The target is a STAS domain-containing protein from Micrococcales, possibly just one domain of it.

Target sequence: MTSTGFNVEHHGTIEVHVDDDRSRVVLHGEIDGARRDEASAALAAVVTAALPVDIETADVTFIDSSGVAFLVQIHAIGADEGFAVRLVEPSEVVVDVLTMIGLDDRFELAAPGRGAAELTTLVG

Starting nanobody, numbered sequentially like the target: EVQLVESGGGLVQAGGSLRLSCVASGITLEDGLNAWYRQPPGNERDWVATILDDNLHYADSVKGRFTVSRDNAKNTLYLQMNSLEPEDTATYYCWDLQERIWGQGTLVTVSS

In silico complex, binder last:
Amino acid sequence: MTSTGFNVEHHGTIEVHVDDDRSRVVLHGEIDGARRDEASAALAAVVTAALPVDIETADVTFIDSSGVAFLVQIHAIGADEGFAVRLVEPSEVVVDVLTMIGLDDRFELAAPGRGAAELTTLVG
Amino acid sequence: EVQLVESGGGLVQAGGSLRLSCVASGITLEDGLNAWYRQPPGNERDWVATILDDNLHYADSVKGRFTVSRDNAKNTLYLQMNSLEPEDTATYYCWDLQERIWGQGTLVTVSS
Repeated sequence: MTSTGFNVEHHGTIEVHVDDDRSRVVLHGEIDGARRDEASAALAAVVTAALPVDIETADVTFIDSSGVAFLVQIHAIGADEGFAVRLVEPSEVVVDVLTMIGLDDRFELAAPGRGAAELTTLVG
Repeated sequence: EVQLVESGGGLVQAGGSLRLSCVASGITLEDGLNAWYRQPPGNERDWVATILDDNLHYADSVKGRFTVSRDNAKNTLYLQMNSLEPEDTATYYCWDLQERIWGQGTLVTVSS
């Protein structure tokens, strides 16, 4: 439990990085209702870019109903708008929750740093 | 103490309807994520439906026949089951993400 820098009451982030060929939505730490503004901004950015989306959840340590809602929303938007949405190396925490709610097969899985041709496809 | 208690199971003829209830105590279901599961005799527990705020998700085998809902004032999760088939025979469980707990289950038997 050592932090580098200052103590923050909420230990999570949602960031969006739009590259030439995809949008990266990077989740760190605790993904809960305190991330609402970040989640909304990320959804807007993803829709605007209209590129395939990689959701990076390897560093997610906690996720509640708000966090799951965010993942479901991105997936639904991708389906409606016609861009792929993938989970990149999801943490055990994320996998466990999605499995428990019957949504683990709705997302494409991706290995870090690999092209789409090497992906395991989830039917959703 | 945190508990989920299912009720409303019983014997029903094929084509009939049944409404299951899951009453929560020690936690508040409002704005939470809850799911229904079922375990047919001698089989694994299968996901049935999920409610997450305005988002409702259903297993393909129950779409159009089952509806999940929540009454926040009563802190109760519901599963309305219509057009029941013998294959729906199972013990039905509710589940809560916040505490990661199951109820004790309620048995539904659908006769042909």

All structures and binding effects here come from a computer model's assessment of the interface, not from experiment.

## Tryptophan at 58

What does Y58W do in CDR2, where the nanobody's tyrosine makes no consistent contact with the target? The change is predicted to be tolerated, and the starting design remains the parent. W58 only brushes the target's R106, so the larger ring probably has little to work with.

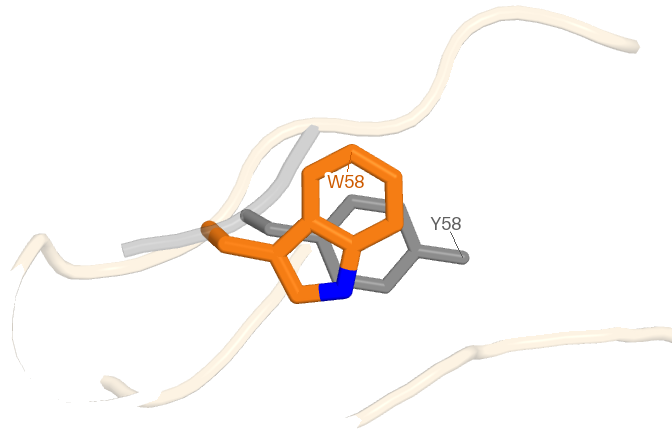
Y58W has no target residue near enough to draw; close-ups show the old side chain in gray, the new in orange and target residues in blue. These views use one predicted model apiece and draw its polar contacts as dashes; a bond that most other predictions lack is treated as absent in the text.

## Tryptophan at 33

How about L33W in CDR1, replacing a leucine that rests against the target's S65, V68 and I101? This design is predicted to bind far worse. The model cannot place it with confidence, and a plausible explanation is that the bulky indole does not fit between those residues.

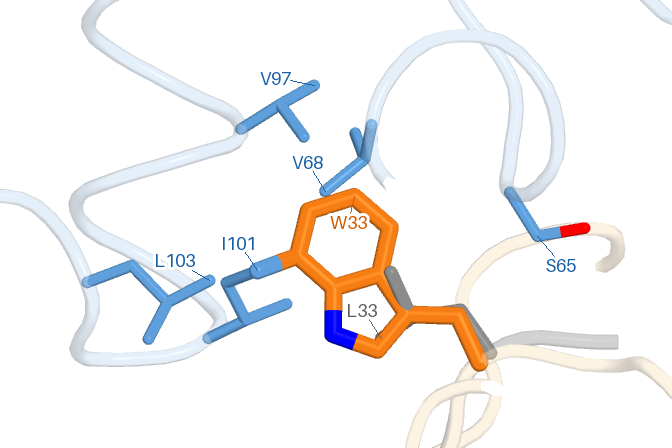
L33W beside the target's S65, V68, V97, I101 and L103.

## Glycine at 97

CDR3's L97 lies against the target's D64, S65 and V97, so what happens with L97G? The modelled interface deteriorates sharply, and no reliable binding position emerges. Removing the side chain likely leaves a gap over the target's V97 and may also loosen the loop.

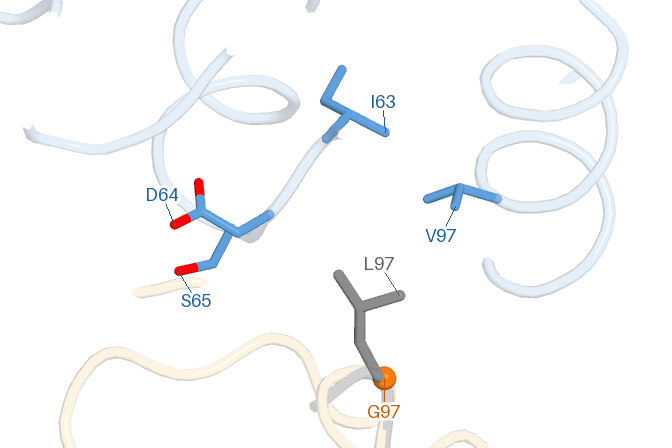
L97G, laid onto the parent's pose, near the target's I63, D64, S65 and V97.

## Three changes in CDR2

What comes of L52G/L56T/H57D? In the parent, L52 touches the target's V68 and A69, H57 touches its L103, and L56 has no regular partner. The set is predicted to be very damaging, leaving the complex uncertain. Stripping a side chain from one greasy spot and putting a charge by another could both hurt, but their effects cannot be separated.

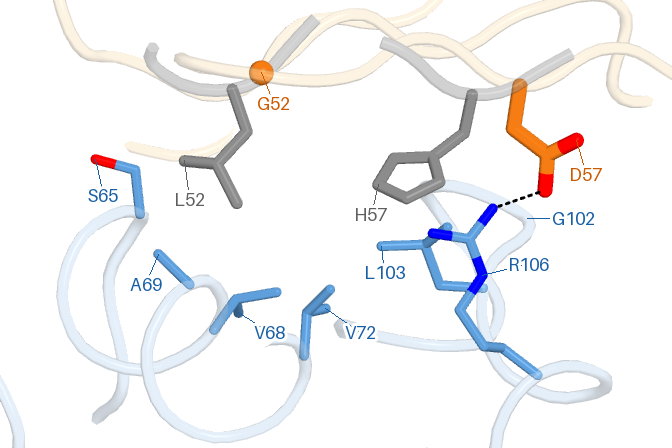
H57D and L52G near the target's V68, A69, V72, L103 and R106.

## Methionine at 33

Can L33M stand in for the leucine against the target's S65, V68 and I101? The design is predicted to bind worse, though the drop is smaller than with tryptophan. Its placement is again uncertain. Methionine is flexible but longer than leucine, which suggests that room is limited here.

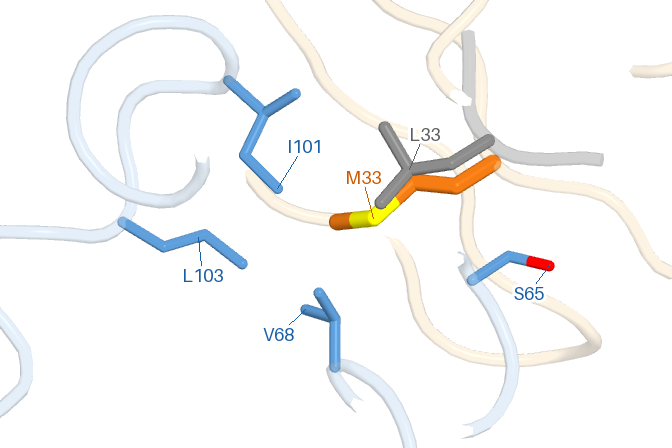
L33M with the target's S65, V68, I101 and L103.

## Threonine at 33

And L33T, at that same spot by the target's S65, V68 and I101? The modelled interface improves, and this design becomes the parent. T33 hydrogen-bonds to S65 through both backbone and side chain while still touching I101. The nanobody's L52 also trades the target's A69 for V72. A compact residue with a hydroxyl and a methyl seems well suited to a site that is part polar, part greasy.

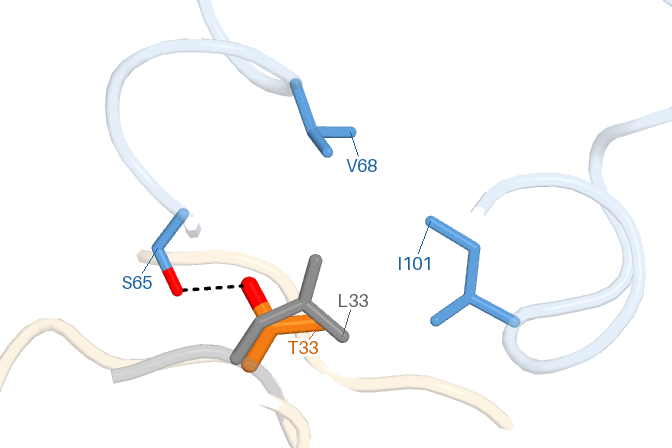
L33T next to the target's S65, V68 and I101.

## Leucine at 35

What if A35L enlarges a CDR1 alanine that only grazes the target's M100? The change is predicted to be severely damaging, and the model finds no convincing arrangement. The alanine's light contact probably does not mean spare room, since the nanobody's Y37 and W95 already surround that methionine.

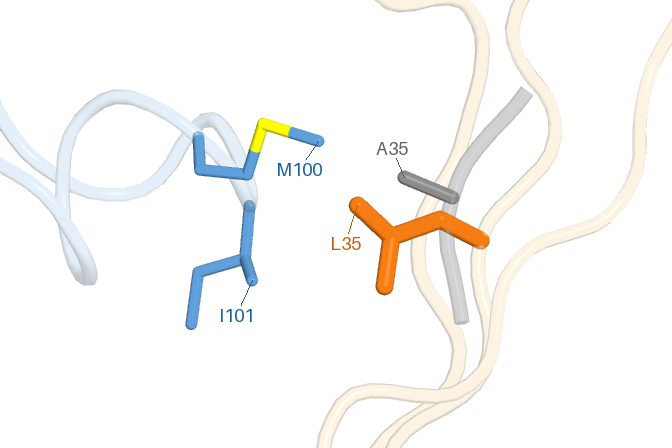
A35L by the target's M100 and I101.

## Aspartate at 98

Does Q98D matter, given that this CDR3 glutamine has no lasting target contact? It is predicted to be advantageous and joins L33T in the parent. D98 settles against the target's S65, hydrogen-bonding to its backbone and side chain. S65 begins a helix, where exposed backbone NH groups often welcome a carboxylate. These bonds apparently outweigh any repulsion from the target's nearby D64.

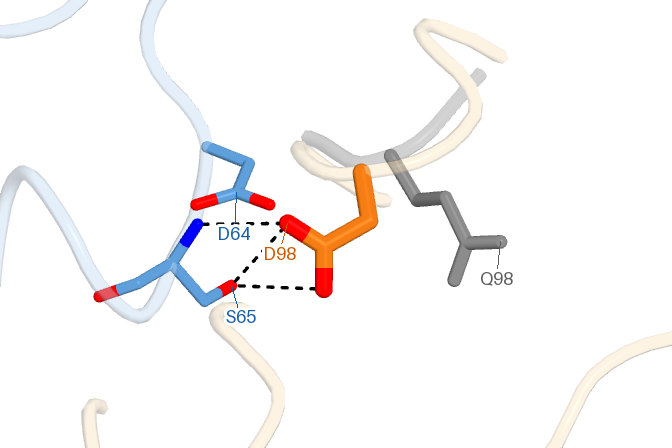
Q98D beside the target's D64 and S65.

## Changes in CDR1 and CDR3

How does T33N/A35V/R100W fare? T33 bonds to the target's S65 and touches I101, A35 skims its M100, and the nanobody's R100 hydrogen-bonds to the backbone of the target's I63. This design is predicted to bind much worse, with no trustworthy pose. Disturbed hydrogen bonds and crowding at 35 are both candidates, but no single change can be blamed.

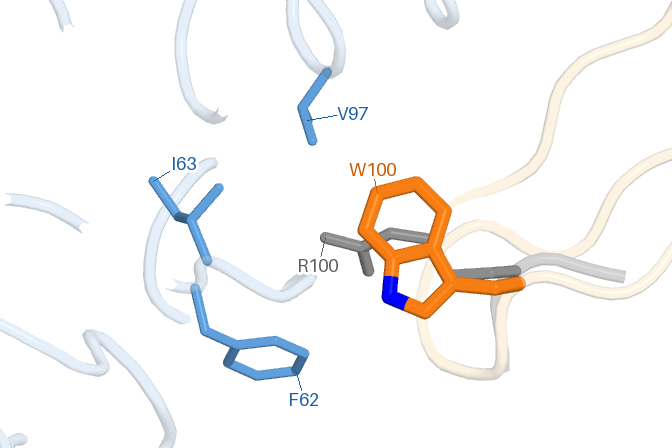
R100W, laid onto the parent's pose, near the target's F62, I63 and V97.

## Isoleucine at 50

CDR2's T50 touches the target's I101 and hydrogen-bonds to its backbone; what does T50I bring? The modelled interface deteriorates badly. I50 still touches I101 but cannot make the hydrogen bond, and the nanobody's T33 loses its own contact with I101. The hydroxyl likely matters because it satisfies a backbone group that binding would otherwise bury without a partner.

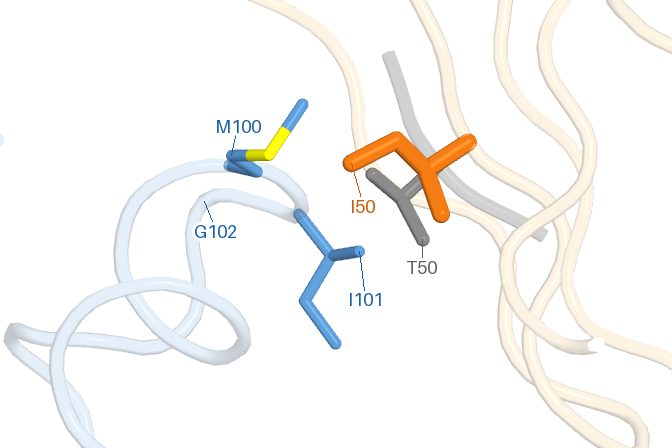
T50I with the target's M100, I101 and G102.

## Glycine at 53

What is the effect of D53G, at a CDR2 aspartate in faint contact with the target's A69? Predicted binding is essentially unchanged, and the parent stays. G53 has no persistent contact, suggesting the aspartate contributes little to the interface.

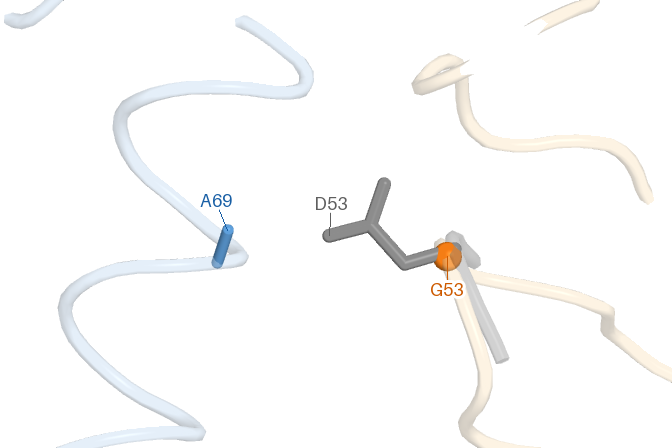
D53G near the target's A69.

## Hydrophobic residues in CDR2

What happens with L52I/N55F/H57F? In the current parent, L52 contacts the target's A69, N55 just reaches V72, and H57 touches L103 and hydrogen-bonds to R106. The design is predicted to bind better, and all three changes are carried forward.

I52 covers the target's V68 and A69, F55 lies along V72, Q73 and A76, and F57 meets V72, L103 and R106, without the hydrogen bond. Elsewhere, the nanobody's L97 gains the target's V68, and T33 shifts its packing from I101 to S65. Burying more of this largely nonpolar helix face probably explains the gain, though the credit belongs to the set.

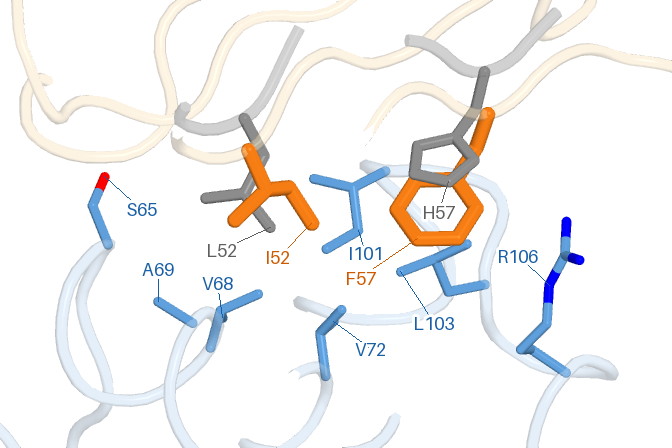
L52I and H57F among the target's V68, A69, V72, L103 and R106.

## Asparagine at 97

Can L97N take over from a leucine that now touches the target's D64, V68 and V97? The change is predicted to be damaging. N97 contacts the target's I101 instead, and the nanobody's T33 moves its packing back from S65 to I101. Although D98 is no longer close to the target's D64, that relief apparently does not make up for losing hydrophobic cover over the valines.

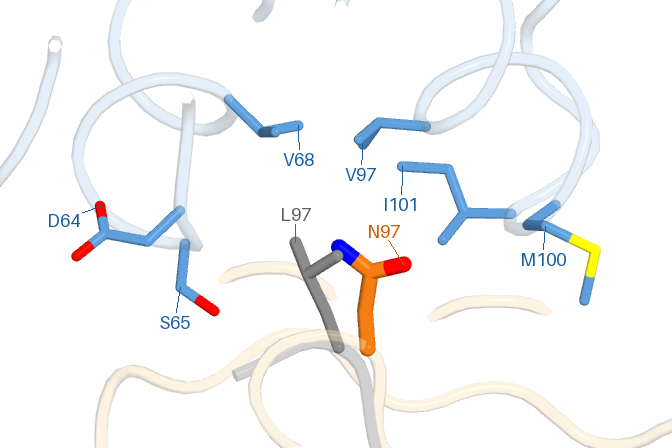
L97N with the target's D64, S65, V68, V97, M100 and I101.

## A change in each CDR

Where does D31S/F55H/D98L lead? D31 lightly touches the target's S65, F55 spans V72, Q73 and A76, and D98 hydrogen-bonds to S65. The modelled interface deteriorates greatly. S31 remains marginal, H55 keeps only V72, and L98 has no stable contact. The nanobody's W95 picks up the target's I101, but L97 loses V68. The missing bonds to S65 and reduced helix coverage are likely causes, in unknown proportions.

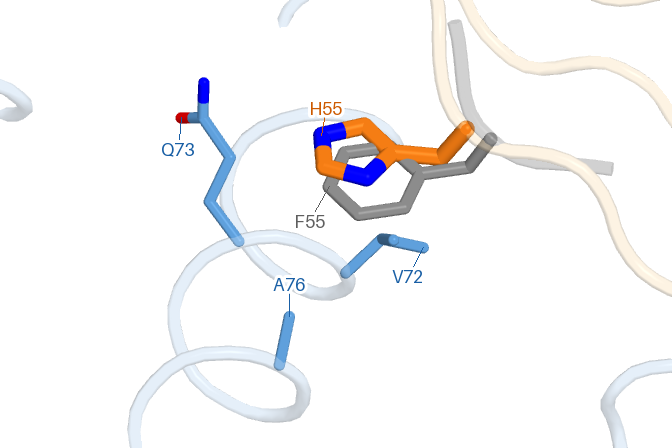
F55H against the target's V72, Q73 and A76.

## Changes at 31, 32 and 52

What about D31S/G32N/I52V, where D31 and G32 skim the target's S65 and I52 covers V68 and A69? The combination is predicted to be tolerated, without displacing the parent. S31 and N32 stay peripheral, while V52 keeps both partners and adds V72. However, T33 loses a hydrogen bond to S65, and the nanobody's K63 approaches the target's like-charged R106. Small gains and losses may cancel.

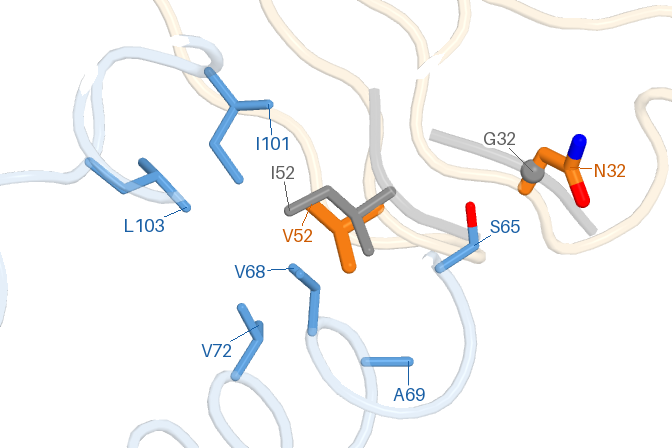
I52V and G32N near the target's S65, V68, A69, V72, I101 and L103.

## Isoleucine at 97

Is L97I, a swap between isomers, felt at the contact with the target's D64, V68 and V97? This design is predicted to bind worse. I97 keeps the target's V97 and touches S65, but gives up D64 and V68. Taken with glycine and asparagine, this suggests the site needs leucine's shape as well as its greasiness, since isoleucine branches closer to the backbone.

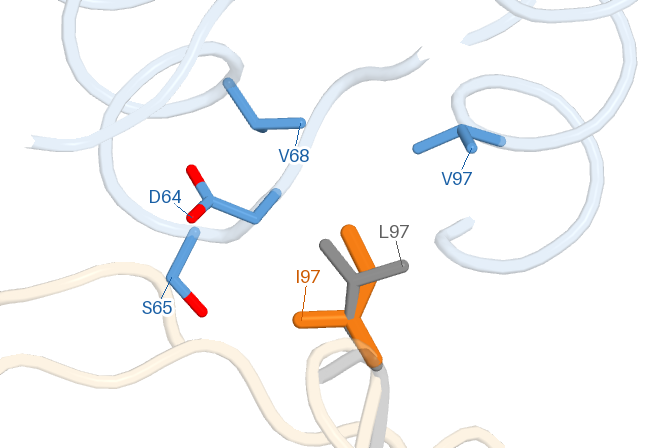
L97I beside the target's D64, S65, V68 and V97.

## Changes at 32, 98 and 100

How does G32H/D98T/R100F turn out? G32 grazes the target's S65, D98 bonds to that serine's backbone and side chain, and the nanobody's R100 bonds to the target's I63 backbone. The set is predicted to be highly damaging. H32 stays peripheral, T98 keeps only the side-chain bond, and F100 leans on the target's M100 instead. The nanobody's T33, T50 and I52 also lose some packing. Losing hydrogen bonds to the target's backbone is a plausible cause, although no change is tested alone.

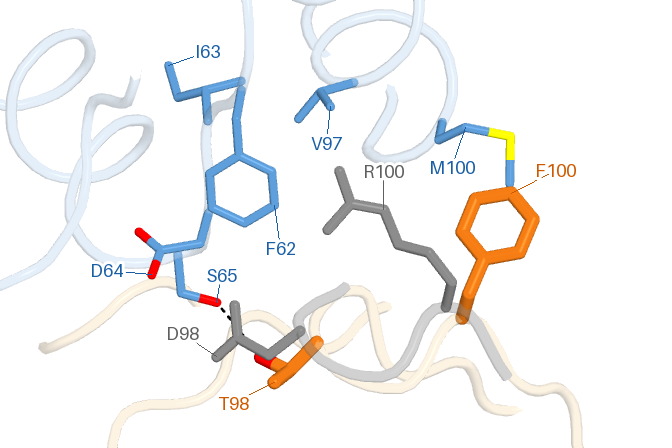
D98T and R100F near the target's F62, I63, D64, S65, V97 and M100.

## Tyrosine at 55

What does F55Y do to the ring lying along the target's V72, Q73 and A76? The modelled interface holds about level, so the parent keeps phenylalanine. Y55 touches the same residues, implying that the ring does the work and the hydroxyl adds little.

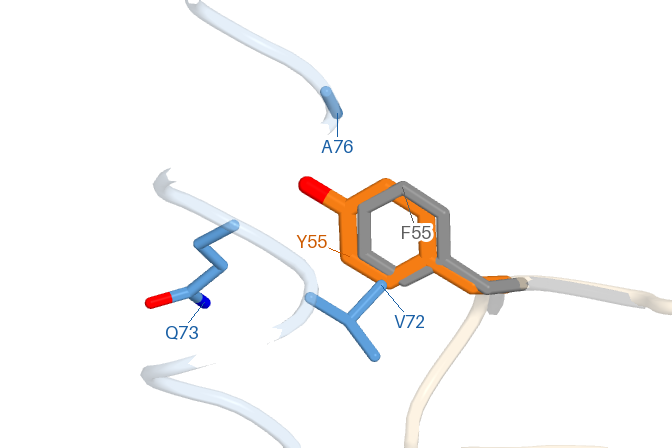
Y55 from the F55Y change, along the target's V72, Q73 and A76.

## Glutamine at 31

Does D31Q alter anything at a CDR1 position that only just reaches the target's S65? The change is predicted to be neutral and is not kept. Q31 is equally marginal, so length and charge seem to matter little here.

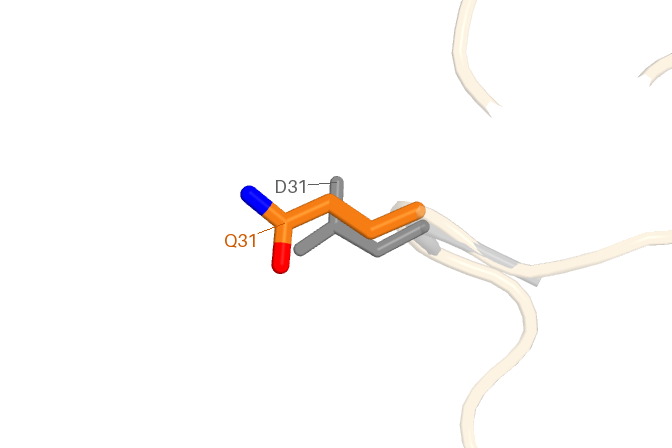
D31Q, with no target residue near enough to draw.

## What this target wants

The best design carries L33T/L52I/N55F/H57F/Q98D. It is predicted to bind far better than the starting nanobody, and its interface is modelled with confidence.

Its sequence: EVQLVESGGGLVQAGGSLRLSCVASGITLEDGTNAWYRQPPGNERDWVATIIDDFLFYADSVKGRFTVSRDNAKNTLYLQMNSLEPEDTATYYCWDLDERIWGQGTLVTVSS

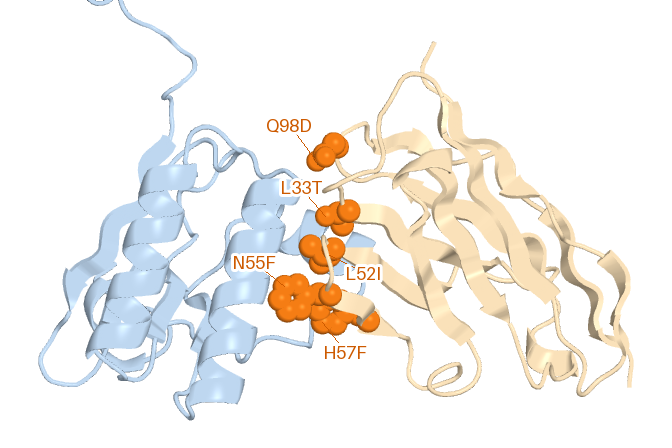
The whole final complex, with the target in pale blue, the nanobody in pale orange and side chains that differ from the start as orange spheres.

Around the target's I63 to S65, the predictions favor well-placed hydrogen bonds: a compact threonine at nanobody position 33 and an aspartate at 98, both engaging S65. The nanobody's R100 bonds to the I63 backbone, though it was only ever changed alongside other residues.

Along the target's helix from V68 to A76, they favor hydrophobic cover: isoleucine or valine at nanobody position 52, phenylalanine or tyrosine at 55, and phenylalanine at 57, which also reaches the target's L103 and R106. At nanobody position 97, leucine beats every alternative tried, bridging the target's V68 and V97.

The target's M100 and I101 are held by the nanobody's Y37, W47, T50, W95 and W102, with the first three hydrogen-bonding to the target's backbone. Only T50 was varied, and the predictions favor keeping its hydroxyl.

They argue against long or bulky side chains at nanobody position 33, enlarging A35, and trading hydrogen bonds to the target's backbone for nonpolar contact at 50 or, less certainly, at 98 and 100. The peripheral positions 31, 53 and 58 accept the changes tried on them singly, but show no predicted gain.